# Mutations in an antibody Fv modelled against a Mor transcription activator domain-containing protein

The target was a Mor transcription activator domain-containing protein, or possibly one domain of it: MSYKKAIHILPEELLELIQEYVDGECIYIPRKSNNKKEWGSNTPTREELSIRNMQIYEDYQVGYDLQYLSEKYYLSLKSIQRIVLQEKRKDI

The starting binder was an antibody Fv: VH: QVQLQESGPGLVKPSQTLSLTCSFSGFSLSAFLVQVGWIRQPSGKGLEWLAHIDWFDKKHYNPSLKSRLTISKDTSKNQVSLKITSVTAADTAVYFCAHGTIQYGYFDYWGQGTLVTVSS VL: DIQMTQSTSSLSASVGDRVTITCRASQSIRRDFNWYQQKPGKAVKLLIYYVNRLQSGVPSRFSGSGSGTDYTLTISSLQQEDFATYFCQQGYLGTVTFGQGTKLEIK

The two are predicted to dock like this:
């Protein structure tokens, strides 16, 4: 089985977004369907990501643990921890 | 404006499979953090959540009914479907579909509902 | 499974009254707690989400409070259009349960 290096194929911003979900792993990307939206047509904007991160931090502050947030928002624990620290710095 | 409309068979015989379709406009199921769910209400009774599916294709089912339920989506048609196998008179209810977001675990916009009667 | 209990199934009140509807969860649900209004022939309407946040378009006479297992919906001055059935709902840990409903009637 062969694989392609994402850094050679994908724009940097898209790769960074993918890494919030999976990092350092191999994933299968299925073929487009005939009734499909194009890849990236529903990629979150910077504003949507900012709102998501504020929502994650709000949940953290009311006492939800990091594993719950990882499952709820479909992010790695590493990404949840990073987001919480980033949002916490904005409060200080 | 968000709108949802339920479509179903009206009348279903016992032991058959009930199939429901939610058609919606004003949002896409691939929209960030969106979810669509199914809730039913038997006559004179309360609301019972059945299942929901979100933009990431994650599915949640009512544990007491999970073995009989299948939820699916067709993002290109703006539709969500629910199947309930082996129906009985206890499945007679008004069936609603509803929009929500994952943060609050709520449903903020509901369809008008469709009555399904299970009868011989 | 988290059970949501509305101990009062029916409540009579007059226009202008302060009305409180209660809901109890069988275990702590933190802030994944919401209130809905249902009138015959109309769509179910979200009133309050995340315990105490008012949904857009809902009058300020509605308020919510509570924590842990005990939650309340308060209507500070009842209006004629507020006669309806009210349901509480939890969404904790990816499951959803509703209370049995409290029917608010005139008189």
């Amino acid at each position: 089985m062969s694989y392609k290096k994402a850094i050679h194929i994908l724009p940097e911003e898209l790769l960074e977004l993918i890494q919030e979900y999976v990092d350092g792993e191999c994933i299968y990307i299925p073929r487009k369907s005939n009734n499909k939206k194009e890849w990236g047509s529903n990629t979150p904007t910077r504003e949507e990501l900012s709102i998501r991160n504020m929502q994650i931090y709000e949940d953290y502050q009311v006492g939800y643990d990091l594993q719950y947030l990882s499952e709820k928002y479909y992010l790695s624990l590493k990404s949840i921890q990073r987001i919480v620290l980033q949002e916490k710095r904005k409060d200080i | 404006q968000v709108q949802l409309q339920e479509s179903g068979p009206g009348l279903v015989k016992p032991s058959q499979t009930l199939s429901l379709t939610c058609s919606f406009s004003g949002f896409s199921l691939s929209a960030f953090l969106v979810q669509v769910g199914w809730i039913r209400q038997p006559s004179g009774k309360g609301l019972e959540w059945l299942a929901h599916i979100d933009w990431f294709d994650k599915k949640h089912y009512n544990p007491s009914l999970k073995s009989r339920l299948t939820i699916s989506k067709d993002t290109s048609k703006n539709q969500v479907s629910l199947k309930i196998t082996s129906v009985t008179a206890a499945d007679t209810a008004v069936y609603f579909c509803a929009h929500g977001t994952i943060q609050y675990g709520y449903f903020d916009y509901w369809g008008q509902g469709t009555l399904v009667t299970v009868s011989s | 499974d988290i059970q949501m209990t509305q101990s009062t199934s029916s409540l009579s009140a007059s226009v202008g009254d302060r009305v409180t509807i209660t809901c109890r969860a069988s275990q702590s649900i933190r802030r994944d707690f919401n209130w809905y209004q249902q009138k015959p022939g109309k769509a179910v309407k979200l009133l309050i989400y995340y315990v105490n946040r008012l949904q857009s378009g809902v009058p300020s006479r509605f308020s919510g409070s509570g924590s842990g297992t005990d939650y309340t919906l308060t209507i500070s001055s009842l209006q004629q259009e507020d006669f309806a059935t009210y349901f509480c709902q939890q969404g904790y840990l990816g499951t959803v349960t509703f209370g049995q409903g409290t029917k608010l009637e005139i008189k």

Numbering is sequential along each chain. Binder residues are marked VH or VL, and all others belong to the target. The site included a helical stretch from Glu48 to Val62, the loop residues Gly63 and Tyr64, and the helical residues Tyr68, Lys72 and Tyr73, followed by Tyr74 in a loop. Tyr21, Lys37, Asn42 and Pro44 completed this surface, which was rich in tyrosines and charged side chains.

All structures, and all judgments of whether binding rose, fell or held, were computed rather than measured. Each design was made from the best one so far, the incumbent, and compared with it.

Design 1. VL Gly94 to Val, in CDR-L3, left predicted affinity about the same. The Fv could not be placed reliably on the target with either residue, so there were no contacts to interpret. The starting design remained the incumbent.

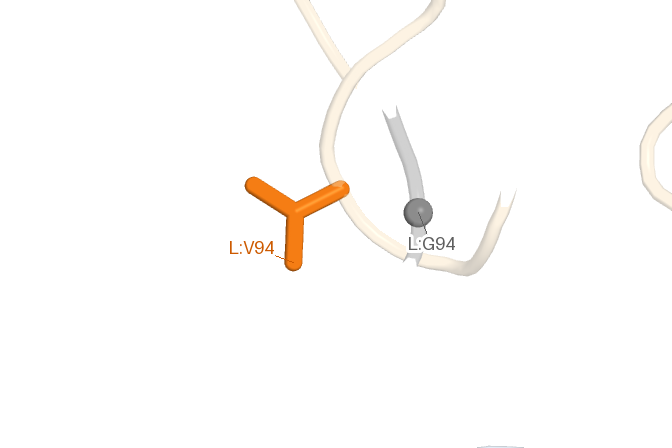
VL Gly94 to Val, with the old side chain gray and the new one orange; target residues, blue in the close-ups, were too distant to be drawn here. These views use one predicted model apiece and draw its polar contacts as dashes; the description keeps to bonds found in a majority of the models.

Design 2. VL Asp32 to Leu, in CDR-L1, came out behind in the prediction and was dropped. The mutation exchanged a carboxylate for a hydrophobic group of similar shape, but neither version had a dependable pose that could explain the loss.

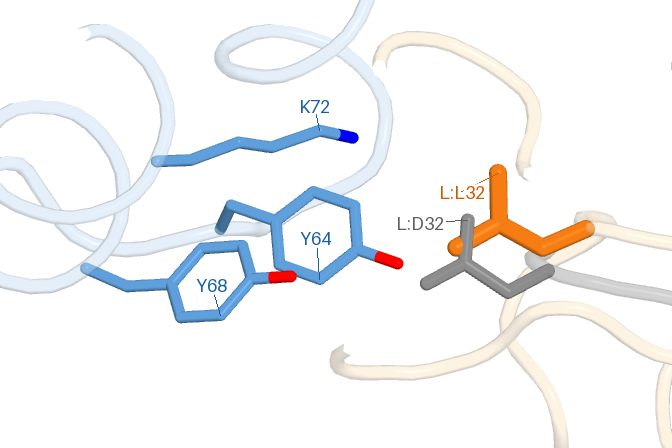
VL Asp32 to Leu, with target Tyr64, Tyr68 and Lys72.

Design 3. VL Gly91 to Ser and VL Thr95 to Leu together made little difference to predicted binding and were not kept. Neither new CDR-L3 residue touched the target consistently.

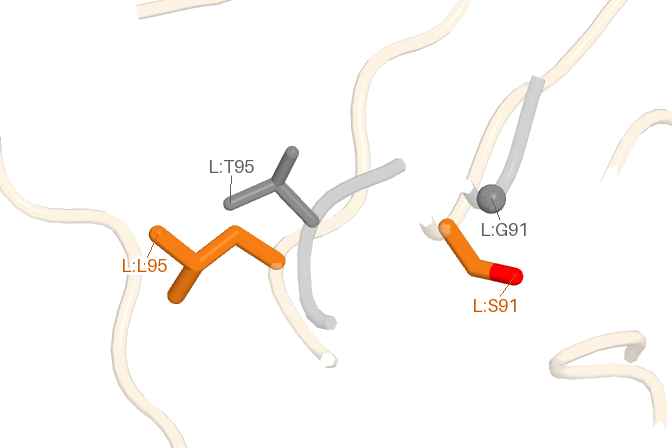
VL Gly91 to Ser and VL Thr95 to Leu, with no target residue near enough to draw.

Design 4. With VL Arg30 to Tyr and VL Leu93 to Gly, the Fv was predicted to bind far more tightly and became the incumbent. A defined pose emerged, in which VL Tyr30 lay against target Gly63 and Tyr64 and the backbone of VL Gly93 formed a hydrogen bond with Tyr68. A flat ring may suit the exposed backbone around a target glycine, while removing the leucine side chain may have let CDR-L3 approach Tyr68. The two contributions could not be separated.

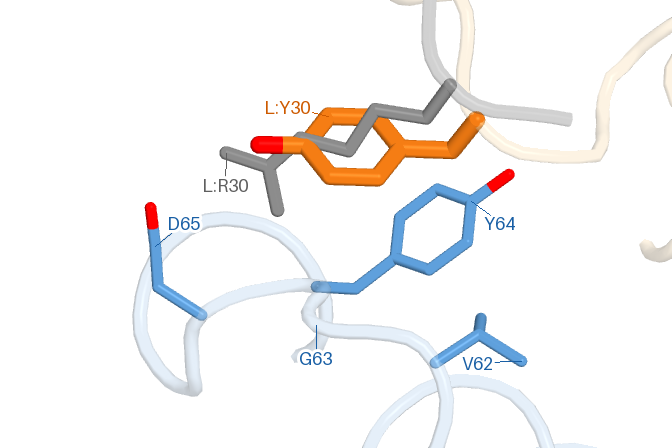
VL Arg30 to Tyr, with target Val62, Gly63, Tyr64 and Asp65.

Design 5. VH Gln103 to Trp, in CDR-H3, was computed to be unfavorable and was discarded. Like the glutamine, the tryptophan contacted Tyr73 and made a backbone hydrogen bond to Lys72, and it also reached Ile51, Arg52 and Gln55. However, VH Leu33 lost Arg52, and VH Trp55 exchanged Tyr21 for Tyr74. The bulky indole may have gained its contacts by displacing its neighbors.

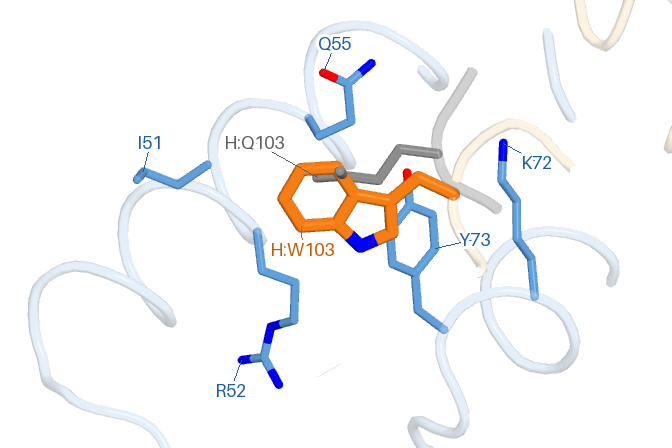
VH Gln103 to Trp, with target Ile51, Arg52, Gln55, Lys72 and Tyr73.

Design 6. VL Tyr30 to Met with VL Tyr92 to Leu gave far lower predicted affinity, leaving design 4 in place. VL Tyr30 had covered Gly63 and Tyr64, and VL Tyr92 had rested against Tyr64 and Tyr68. Without these rings the pose became uncertain, suggesting that aliphatic side chains were a poor substitute at one or both positions.

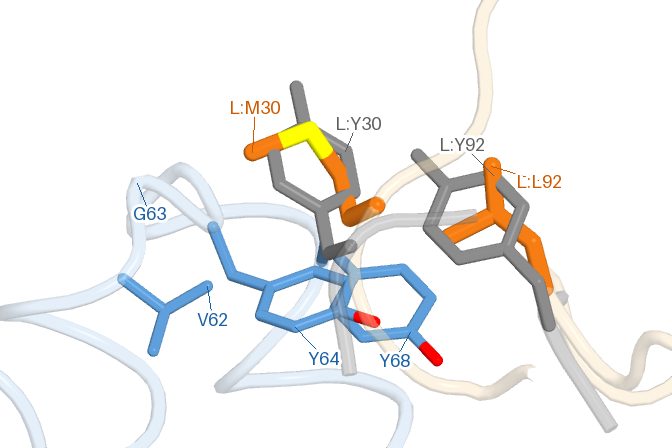
VL Tyr30 to Met and VL Tyr92 to Leu, with target Val62, Gly63, Tyr64 and Tyr68.

Design 7. VL Arg31 to Ala with VL Gly91 to Ser came out ahead in the prediction, and both were carried forward. VL Ala31 gave up the arginine's contact with Val62 but kept the backbone hydrogen bond to Tyr64, so the long side chain appeared dispensable. VL Ser91 grazed Tyr68, where the glycine had made no consistent contact. Elsewhere, VH Gln103 gained a hydrogen bond to Gln55, VH Tyr104 lost its contact with Gln55, and VH Trp55 moved from Tyr21 to Tyr74. Neither mutation could be credited alone.

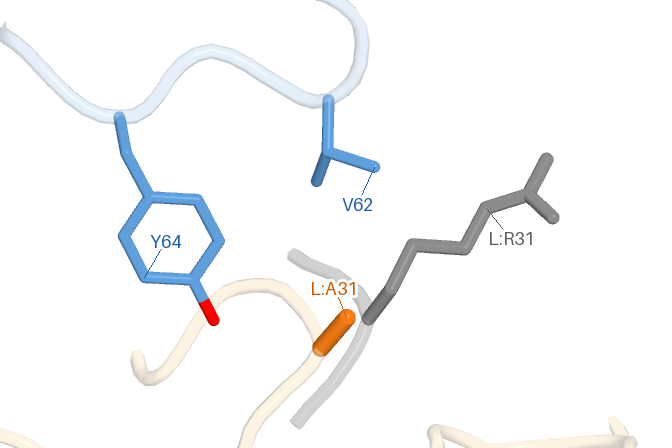
VL Arg31 to Ala, with target Val62 and Tyr64.

Design 8. VH Leu33 to Asp and VH Lys58 to Phe were together expected to hurt binding greatly and were rejected. In CDR-H1, VH Leu33 had packed against Arg52, whereas the aspartate only brushed Gln55. VH Phe58 contacted Tyr74 as the lysine had. Some new contacts formed elsewhere, but VH Phe32 lost Leu49, VH Trp55 lost Tyr74 and VH Ile102 lost Tyr73. Poorer hydrophobic packing was a plausible cause.

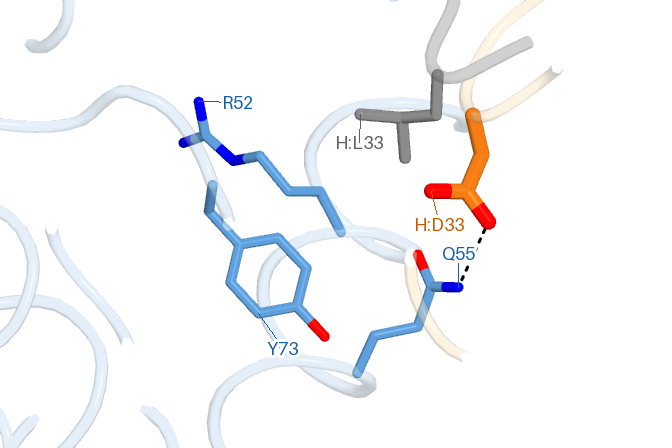
VH Leu33 to Asp, with target Arg52, Gln55 and Tyr73.

Design 9. Combining VH His60 to Met with VL Gly93 to Leu put the Fv far behind the incumbent in the prediction. The histidine's marginal contact with Tyr74 disappeared. The restored VL Leu93 lay against Tyr68 without the glycine's backbone hydrogen bond, and VH Ile102 lost Tyr73. This agreed with design 4 in favoring glycine, although both comparisons involved a second mutation.

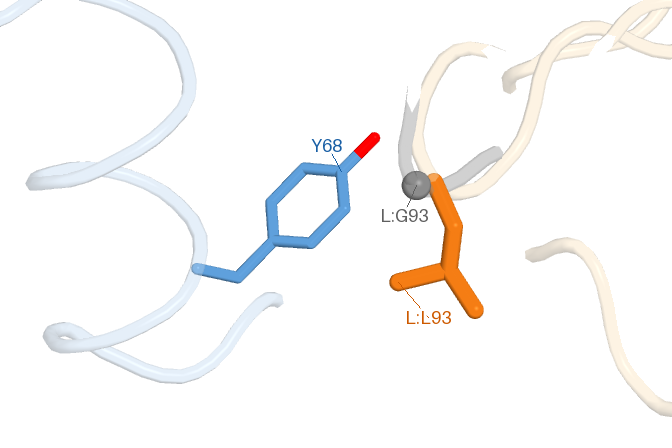
VL Gly93 to Leu, with target Tyr68.

Design 10. With VH Phe56 to Ser and VL Tyr30 to Val, the Fv was predicted to bind more weakly, and the pair was dropped. In CDR-H2, VH Phe56 had contacted both Tyr21 and Tyr74, while the serine scarcely reached Tyr74. VL Val30 still met Val62, Gly63 and Tyr64, but nearby VL Asp32 lost its packing with Tyr64 and its hydrogen bond to Tyr68, and sat close to the like-charged Asp59. Removing either ring could have been responsible.

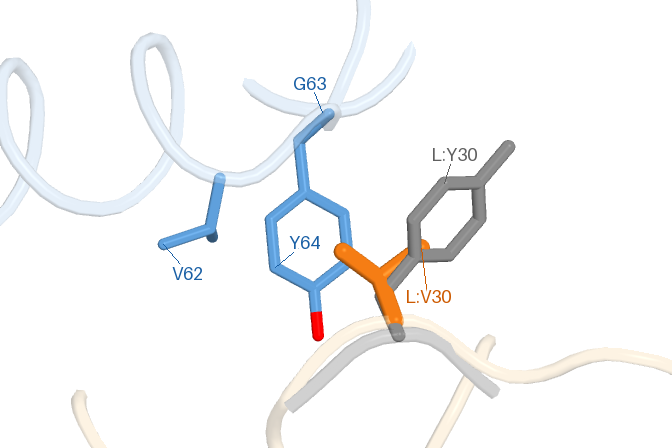
VL Tyr30 to Val, with target Val62, Gly63 and Tyr64.

Design 11. VH Phe32 to Glu with VL Arg53 to Phe was computed to be highly unfavorable and was not retained. VH Phe32 had nestled among Pro44, Glu48, Leu49 and Arg52, and VL Arg53 in CDR-L2 had formed a salt bridge with Glu58. No reliable pose remained, perhaps because the pair put a charge where a ring had packed and a ring where a charge had paired.

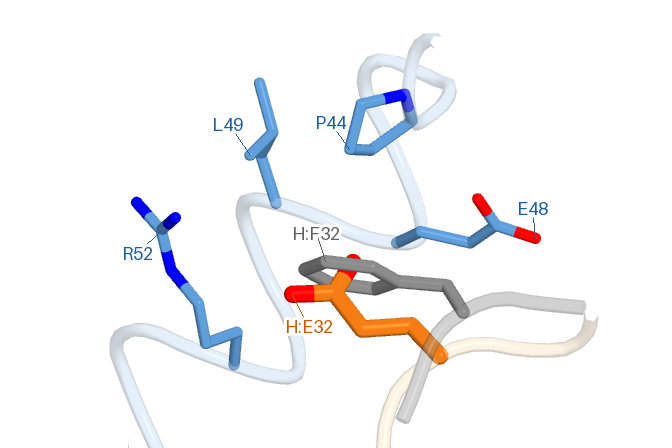
VH Phe32 to Glu, with target Pro44, Glu48, Leu49 and Arg52.

Design 12. VH Ser30 to Glu with VH Lys58 to Met lowered predicted affinity, so design 7 stood. The serine had only skimmed Asn42, whereas the glutamate packed against Lys37 and Asn42, forming a salt bridge with the first and a hydrogen bond with the second. VH Met58 preserved the contact with Tyr74, and VH Tyr104 regained Gln55. These apparent gains did not explain the result.

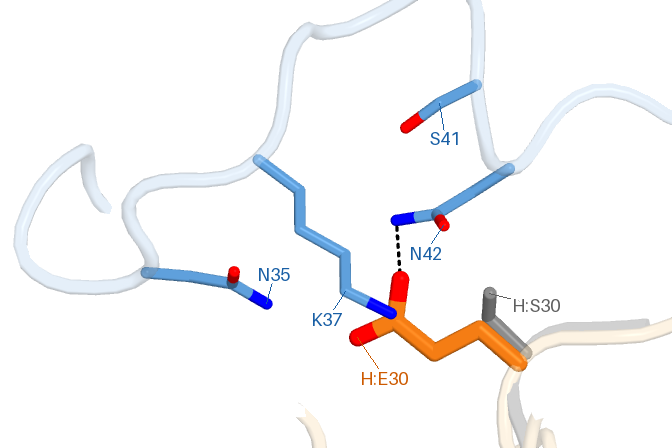
VH Ser30 to Glu, with target Asn35, Lys37, Ser41 and Asn42.

Design 13. VL Tyr30 to Phe and VL Asp32 to Tyr gave an Fv predicted to bind far more weakly than the incumbent. VL Asp32 had made hydrogen bonds to Tyr64 and Tyr68 and a salt bridge with Lys72, and with the pair of mutations the model no longer settled on a pose. A large neutral ring probably could not sustain that network, though removing the hydroxyl from VL Tyr30 may also have mattered.

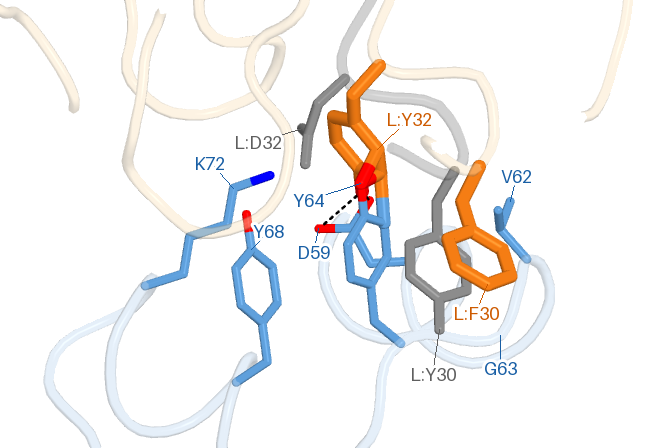
VL Asp32 to Tyr and VL Tyr30 to Phe, with target Asp59, Val62, Gly63, Tyr64, Tyr68 and Lys72.

Design 14. VH Phe32 to Ile with VH Trp55 to Leu fell far behind in the prediction and was discarded. The isoleucine held none of the phenylalanine's contacts, and the leucine touched Gln55 lightly where the tryptophan had met Tyr74. The pose shifted: VH Leu33 moved from Arg52 to Glu48, VH Phe56 left Tyr21 for Arg52 and Tyr73, and VH Ile102 lost Tyr73. Smaller hydrophobic side chains apparently could not hold VH in the same place.

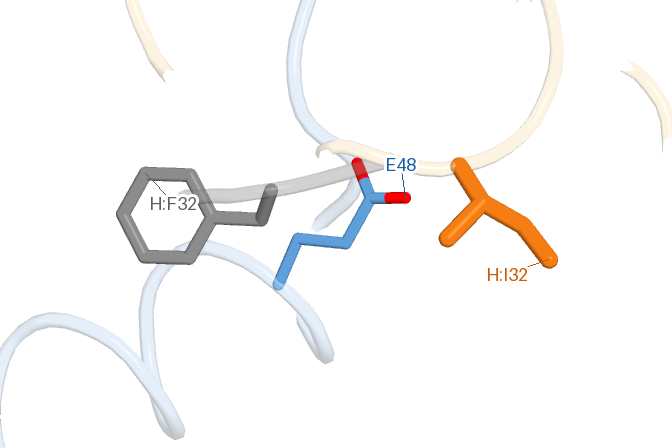
VH Phe32 to Ile, with target Glu48 and the old binder superimposed on the new pose.

Design 15. After VL Asp32 to Val and VL Tyr92 to Met, predicted affinity was much lower, and the incumbent was unchanged. Both original residues had engaged Tyr64 and Tyr68, and the aspartate had also paired with Lys72. The pose again became uncertain, consistent with a need for the carboxylate, the ring or both.

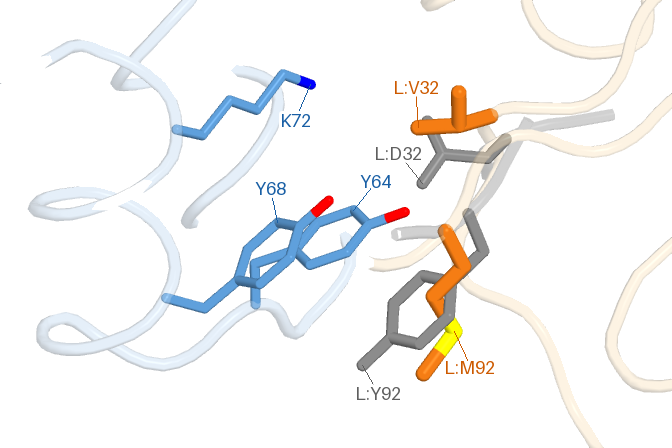
VL Asp32 to Val and VL Tyr92 to Met, with target Tyr64, Tyr68 and Lys72.

Design 16. VH Ser30 to Asn with VH Asp54 to Ile was expected to hurt binding and was set aside. The asparagine, like the serine, only grazed Asn42. The isoleucine still lay against Tyr74 but lacked the aspartate's hydrogen bond to it, a plausible source of the loss. VH Trp55 also lost Tyr74, and VH Ile102 moved from Tyr73 to Tyr74.

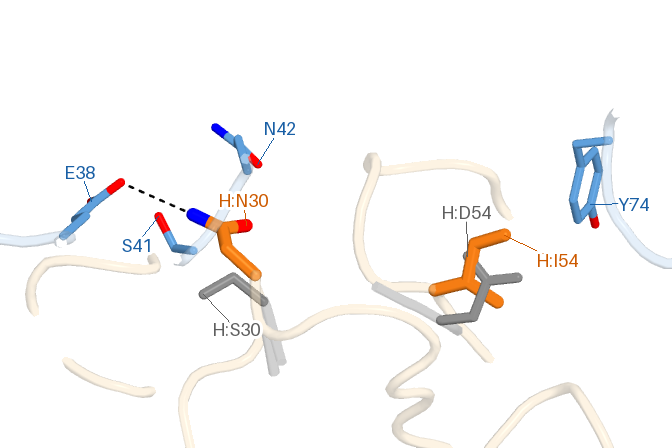
VH Ser30 to Asn and VH Asp54 to Ile, with target Glu38, Ser41, Asn42 and Tyr74.

Design 17. VH Gln103 to Met gave higher predicted affinity and was kept. The methionine retained the backbone hydrogen bond to Lys72 and the packing with Gln55 and Tyr73, and it added Ile51. The glutamine's hydrogen bond to Gln55 was lost, but VL Tyr50 formed one instead, and both it and VH Tyr104 packed against that residue. Tryptophan had also reached Ile51 in design 5, so methionine's advantage may have been a slim, flexible side chain that did so without crowding its neighbors.

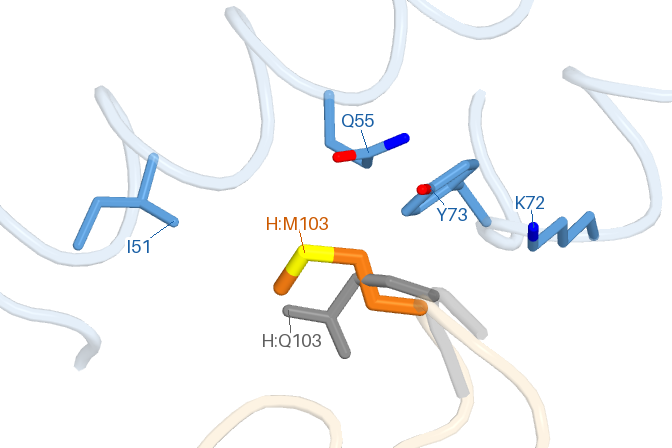
VH Gln103 to Met, with target Ile51, Gln55, Lys72 and Tyr73.

Design 17 was the best overall, with a well-defined modelled interface and far higher predicted affinity than the start. It carried VH Gln103 to Met, VL Arg30 to Tyr, VL Arg31 to Ala, VL Gly91 to Ser and VL Leu93 to Gly.

Its sequence was: VH: QVQLQESGPGLVKPSQTLSLTCSFSGFSLSAFLVQVGWIRQPSGKGLEWLAHIDWFDKKHYNPSLKSRLTISKDTSKNQVSLKITSVTAADTAVYFCAHGTIMYGYFDYWGQGTLVTVSS VL: DIQMTQSTSSLSASVGDRVTITCRASQSIYADFNWYQQKPGKAVKLLIYYVNRLQSGVPSRFSGSGSGTDYTLTISSLQQEDFATYFCQQSYGGTVTFGQGTKLEIK

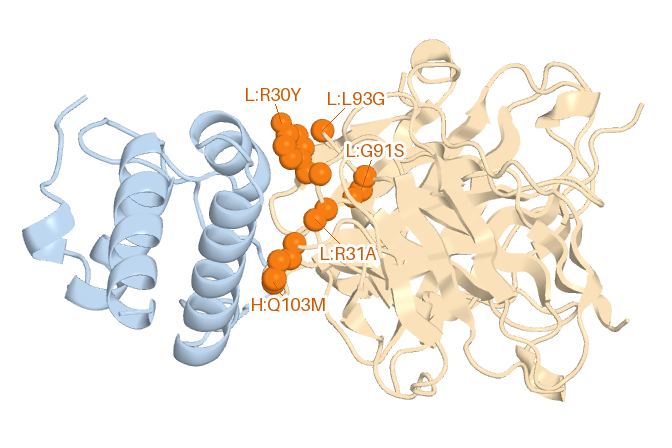
The final complex, with the target pale blue, the binder pale orange and the side chains that differ from the start as orange spheres.

Around target Tyr64 and Tyr68, the predictions favored tyrosines at VL positions 30 and 92, glycine at VL position 93 for a backbone hydrogen bond, and VL Asp32 to link both target tyrosines with Lys72. A small residue sufficed at VL position 31. Along the helix bearing Gln55, they favored an aromatic ring at VH position 32, leucine at VH position 33 against Arg52, a flexible hydrophobic side chain at VH position 103 between Ile51 and Tyr73, and a positive charge at VL position 53 opposite Glu58. At Tyr74, they favored a hydrogen bond from VH Asp54 alongside the rings of VH Trp55 and VH Phe56.

Most of these preferences were inferred from paired mutations and are less certain for any single position. Within that limit, the predictions argued against replacing interface rings with aliphatic or polar side chains, removing the carboxylates of VL Asp32 or VH Asp54, and introducing as much bulk as leucine at VL position 93 or tryptophan at VH position 103.